Engineer: The target is a DUF493 domain-containing protein from Planctomycetaceae, possibly a single domain of it: MKNHLPPQDLLEATHDFPCPYTFKIIGLANESFIQDVVSAVRKGMQFDFDPPYESRESSGGKHIALTFEPVAENSTQVLSVYSEIQTIEGVILLL

The starting design is an antibody Fv, numbered sequentially along each chain: VH: EVQLVQSGAEVKKPGASVKVSCKASGYDFERYVMHWVRQAPGQGLEWIGGILPIIEEPKYRQKFQGRVTMTADTSTSTVYMELSSLRSEDTAVYYCARAEVPVGLGIFASPFDVWGQGTLVTVSS VL: DVQVTQSPSSLSASVGDRVTITCRSSQSLRLDYDKELLSWYLHKPGKAPQLLIYEVSNRASGVPDRFSGSGSGTDFTLTISSLQPEDFATYYCMQTASAPPTFGQGTKVEIK

How does it sit on the target?

Analyst: All structures and outcomes here are computed, not measured. In CDR-H2, VH L52, I54 and I55 cover a largely hydrophobic strand surface that includes target I26, A65, I92 and L93. VH E56 hydrogen-bonds to target R56 and S59, and VH E57 forms a salt bridge with target K24. VH R31 in CDR-H1 rests on target I92, CDR-H3 meets target P6, Y82, L94 and L95, and CDR-L1 lies against the helix carrying target L10 and T14.

Engineer: What does VH R31S do?

Analyst: It is predicted to be deleterious. Arginine lies against target I92, and serine is probably too short to replace it, though the variant has no reliable placement to confirm that.

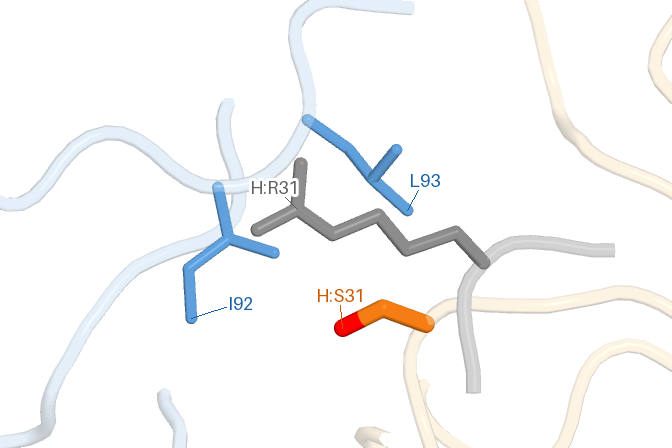
VH R31S near target I92 and L93, with the old side chain gray, the new one orange and target residues blue. Here and below, any dashes link polar atoms that lie close in one sampled model; the text follows the consensus of the predictions, so the two can differ.

Engineer: And VH L52D + VL D34W?

Analyst: The prediction is deleterious, with an uncertain binding geometry. VH L52 contacts target L93 and L95, where a charge would plausibly be unwelcome. VL D34 only grazes target D9 and L10, but tryptophan adds considerable bulk, so neither change can be blamed alone.

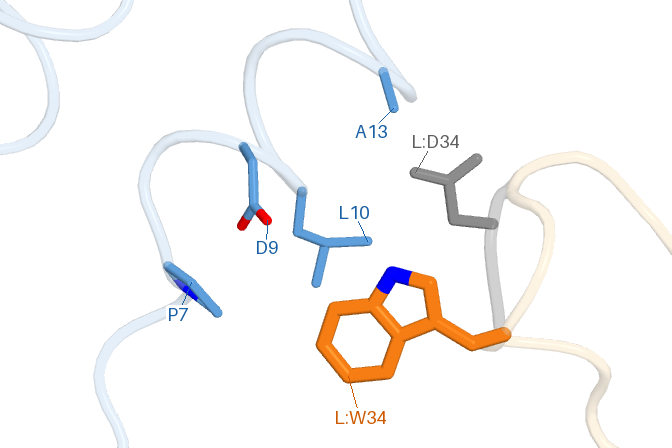
VL D34W laid onto the earlier design's pose, near target D9, L10 and A13.

Engineer: How about VH E57Q + VH V101T?

Analyst: This pair is also predicted to be deleterious. Glutamine cannot keep the salt bridge to target K24, and threonine puts a hydroxyl where valine meets target L95. Either could matter, and the new contacts are unresolved.

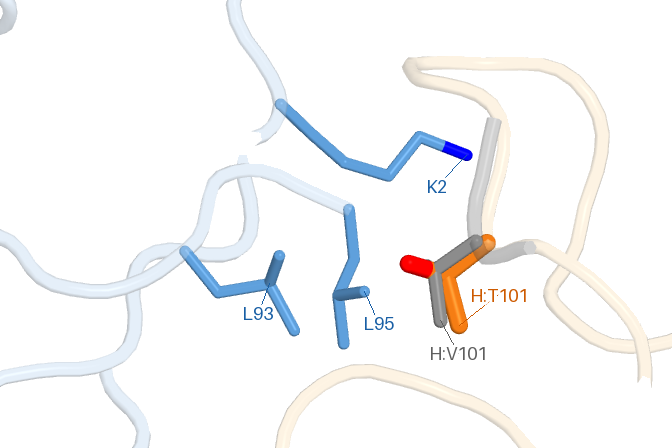
VH V101T beside target L93 and L95.

Engineer: What happens with VH I54F?

Analyst: A deleterious effect is expected. Isoleucine fits among target I26, H63 and I92. The ring may be too large for that space, an inference made without a dependable structure of the variant.

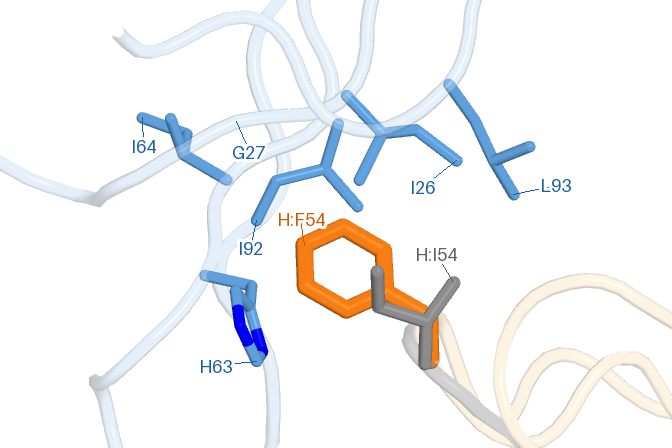
VH I54F laid onto the earlier design's pose, among target I26, H63 and I92.

Engineer: And VH I55V + VH E57D?

Analyst: Together they are predicted to be deleterious, and the variant cannot be placed with confidence. Both side chains get shorter, so VH V55 may cover target I26 and A65 less well, or VH D57 may fall short of target K24.

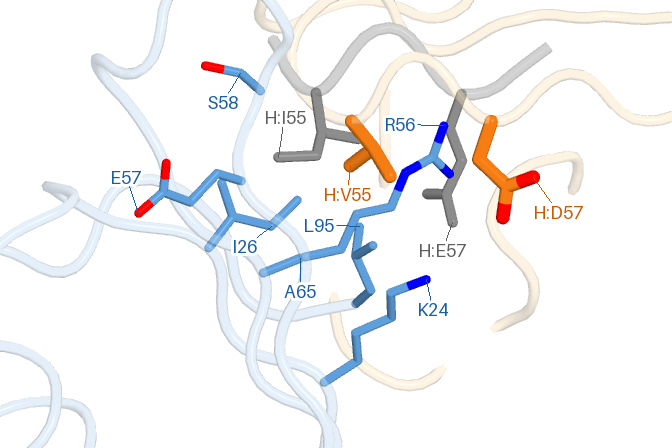
VH I55V + VH E57D with target K24, I26, R56 and A65.

Engineer: What about VH I54M?

Analyst: It is predicted to be deleterious, leaving the start as the running best. No trustworthy pose emerges, but longer, more flexible methionine may fit poorly between target I26, H63 and I92, despite being hydrophobic.

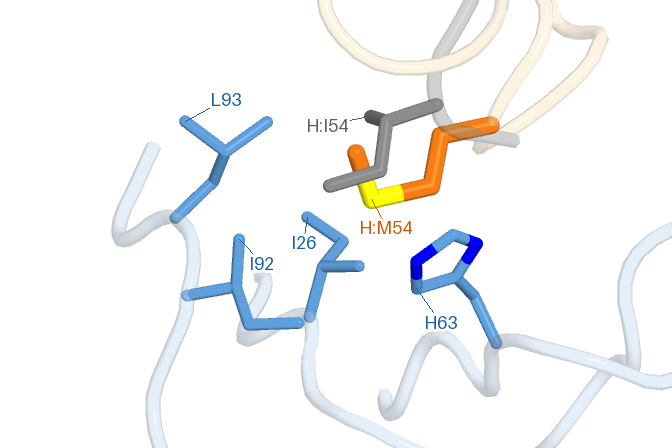
VH I54M among target I26, H63 and I92.

Engineer: How does VL D32S fare?

Analyst: It is predicted to be strongly beneficial and becomes the running best. The aspartate in CDR-L1 hardly reaches target A13 and T14, whereas serine settles against target L10. Its neighbours shift too: VL K35 gains contact with target L10 as VL Y33 loses it, and VL L31 meets target T14. A small, uncharged residue may suit this helix, where hydrophobic target L10 adjoins acidic D9.

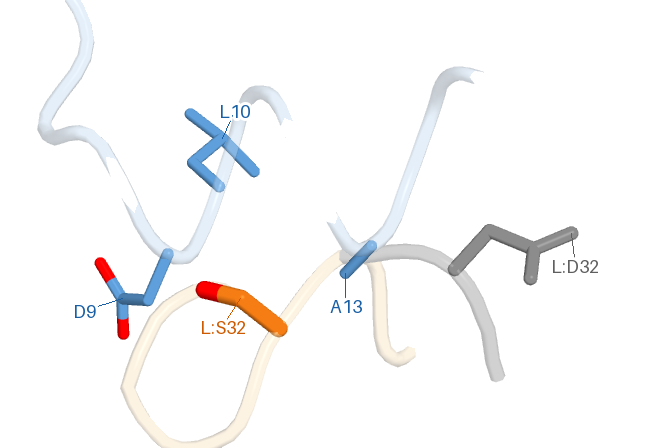
VL D32S near target D9, L10 and A13, with the old binder laid onto the new pose.

Engineer: With that carried forward, what does VH G104R do?

Analyst: The predicted effect is strongly deleterious. This CDR-H3 glycine makes a backbone-to-backbone hydrogen bond with target L95. Arginine instead bonds to the backbone of target L5 and leans on target L5 and P6. Meanwhile VH L52 and V101 lose target L95, and VH V103 loses target P6. Making room for the side chain apparently disturbs the surrounding packing.

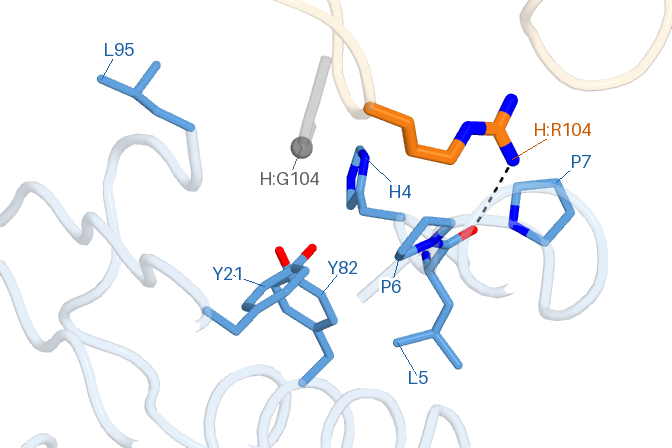
VH G104R with target L5, P6 and L95.

Engineer: And VH I54V?

Analyst: This change is predicted to be beneficial and joins the running best. Valine keeps the contacts with target I26, H63 and I92 and adds a backbone hydrogen bond to target H63, although VL L31 loses target T14. Given the phenylalanine and methionine results, the site seems to prefer a compact, branched side chain, perhaps because the backbone can then approach more closely.

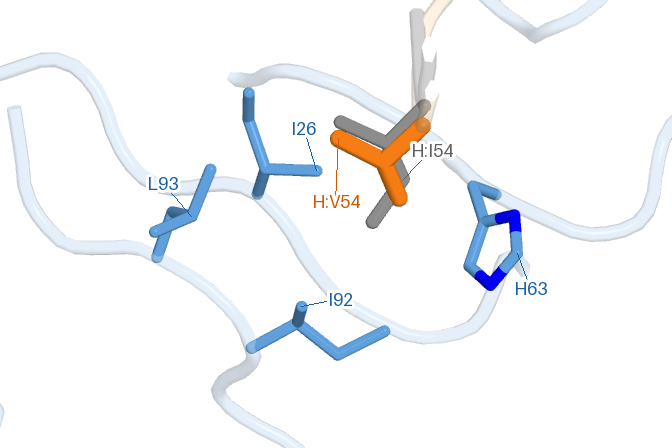
VH I54V among target I26, H63 and I92.

Engineer: What comes of VH R31W?

Analyst: It is predicted to be strongly deleterious. In the running best, arginine both touches target I92 and hydrogen-bonds to its backbone. A broad, rigid indole may not fit there, though the variant's geometry is too uncertain to tell.

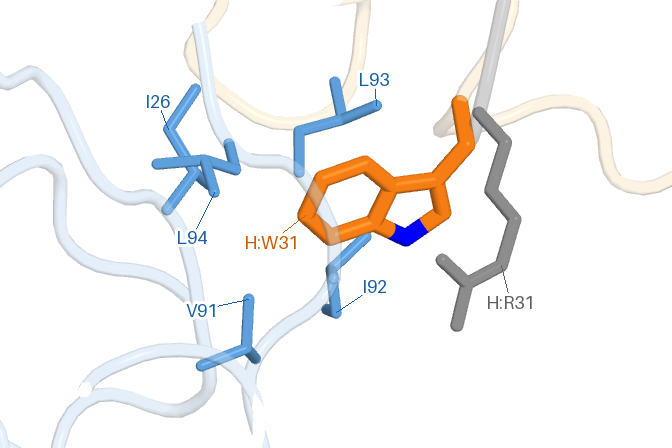
VH R31W laid onto the earlier design's pose, near target V91, I92 and L93.

Engineer: How about VL L31F?

Analyst: The prediction is neutral, so leucine stays. It only skims target L10, A13 and T14, while phenylalanine sits against target L10. VH G104 gains a backbone hydrogen bond with target L94, VH L105 reaches target P6, and VL S32 reaches target P7. However, VH L105 and VL K35 both give up target L10, so gains and losses may cancel.

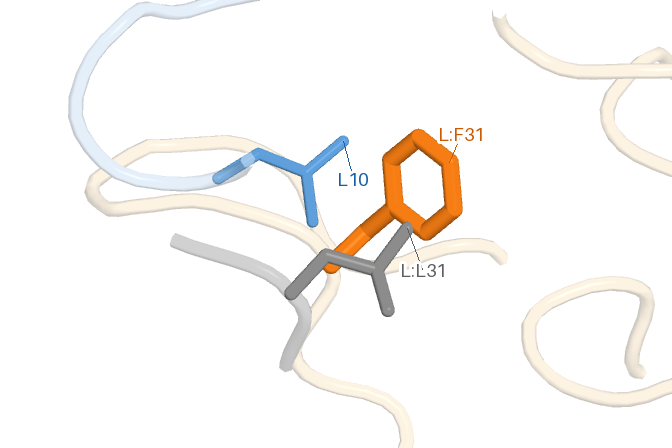
VL L31F beside target L10, with the old binder laid onto the new pose.

Engineer: And VH E56R?

Analyst: A strongly deleterious effect is predicted. Glutamate hydrogen-bonds to the side chain and backbone of target S59, and its own backbone bonds to target R56. Arginine retains only a glancing contact with target S59, and neighbouring VH I55 loses target S58, H63 and I64. The likely problem is replacing a hydrogen-bond acceptor with a longer, positive donor. New contacts from VL S32 to target P7 and VL Y33 to target D9 do not compensate.

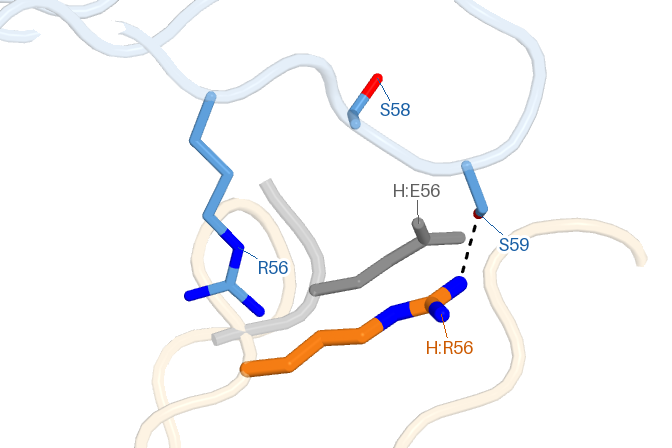
VH E56R with target R56, S58 and S59.

Engineer: What does VH R31K do?

Analyst: It is predicted to be neutral, and arginine is retained. Lysine loses the hydrogen bond and merely brushes target I92 and L93, so that bond looks dispensable. Unlike serine and tryptophan, lysine is long, flexible and positive, which may be what matters here.

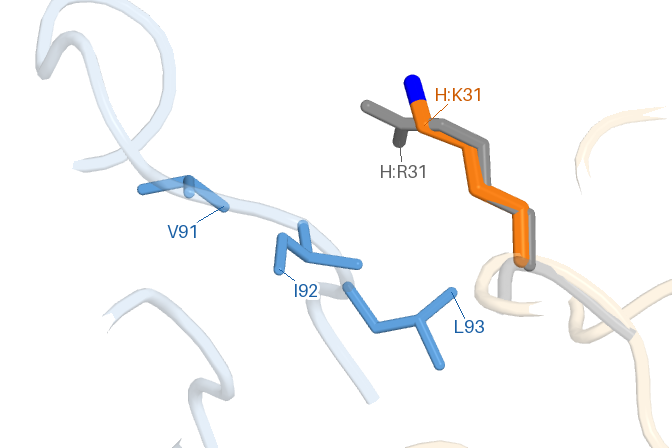
VH R31K near target V91, I92 and L93.

Engineer: How does VH E30L + VL Y33P fare?

Analyst: The pair is predicted to be beneficial, and both changes enter the running best. The contacts do not explain why. In CDR-H1, VH position 30 stays at the fringe of target H63, I92 and L93. VL Y33 scarcely meets target D9, and proline has no lasting target contact. Removing a charge or stiffening CDR-L1 could help, but neither change is isolated.

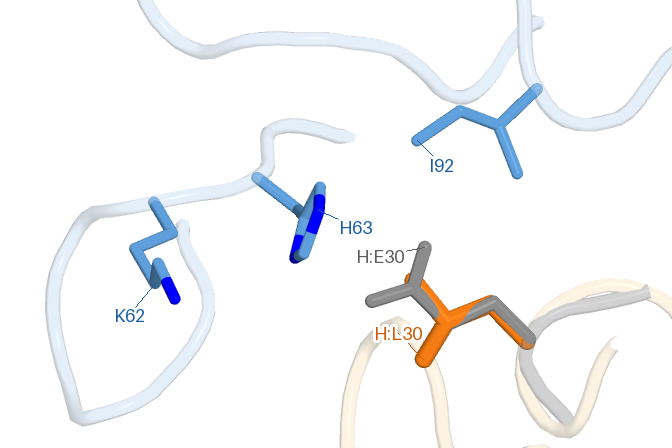
VH E30L near target K62, H63 and I92.

Engineer: And VH R31Y + VH V103I?

Analyst: That variant is predicted to be strongly deleterious. Tyrosine still touches target I92 but loses the bond to its backbone and the contact with target M1. Isoleucine in CDR-H3 keeps target L5, P6, Y82 and L94 but loses target N3 and H4. A cost from tyrosine would echo VH R31W, yet either change could be responsible.

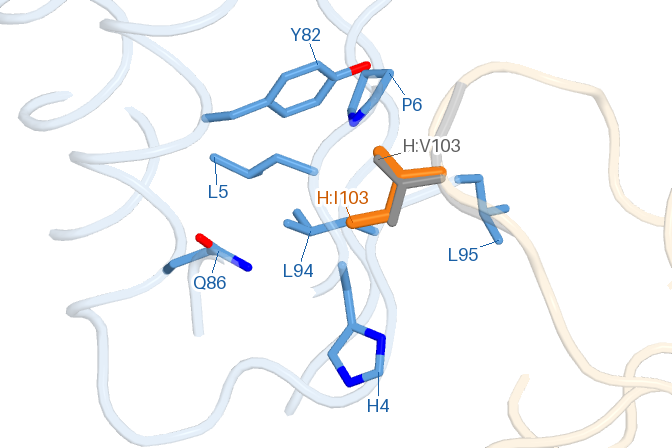
VH V103I among target H4, L5, P6, Y82 and L94.

Engineer: Which design ranks highest overall?

Analyst: The one carrying VH E30L + VH I54V + VL D32S + VL Y33P. It is predicted to be far better than the start, and its interface is modelled with confidence.

Its sequence is: VH: EVQLVQSGAEVKKPGASVKVSCKASGYDFLRYVMHWVRQAPGQGLEWIGGILPVIEEPKYRQKFQGRVTMTADTSTSTVYMELSSLRSEDTAVYYCARAEVPVGLGIFASPFDVWGQGTLVTVSS VL: DVQVTQSPSSLSASVGDRVTITCRSSQSLRLSPDKELLSWYLHKPGKAPQLLIYEVSNRASGVPDRFSGSGSGTDFTLTISSLQPEDFATYYCMQTASAPPTFGQGTKVEIK

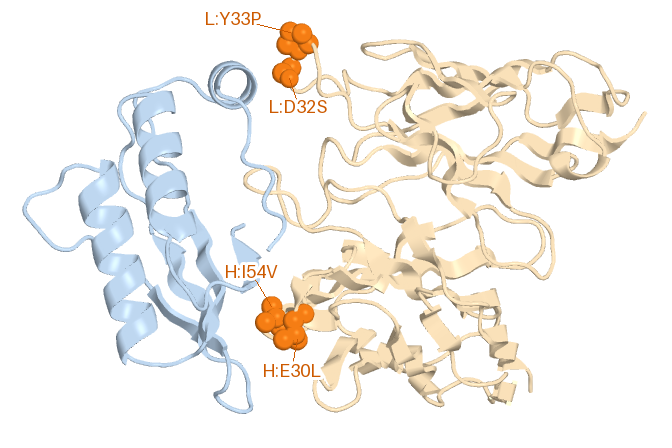
The whole final complex, with the target pale blue, the binder pale orange and side chains that differ from the start as orange spheres.

Engineer: So what does this target want from a binder?

Analyst: The predictions favor closely fitted aliphatic side chains over the target's strands and C-terminal end. That means VH L52 and V101 on target L93 and L95, VH I107 on target L95, compact VH V54 among target I26, H63 and I92, and VH I55 on target I26 and A65. VH V103 spans target P6, Y82 and L94, with glycine preferred over arginine at VH 104.

Around that core, they favor VH E56 for hydrogen bonds to target S59 and arginine or lysine at VH 31. VH E57 pairs with target K24, though it is only ever changed alongside another residue. Against target L10, small, neutral VL S32 is strongly preferred to aspartate. VH L30 and VL P33 are supported only as a pair.

They argue against phenylalanine or methionine at VH 54, serine or tryptophan at VH 31, and charge reversal at VH 56. More tentatively, they also disfavor polar side chains where the binder covers target L93 and L95.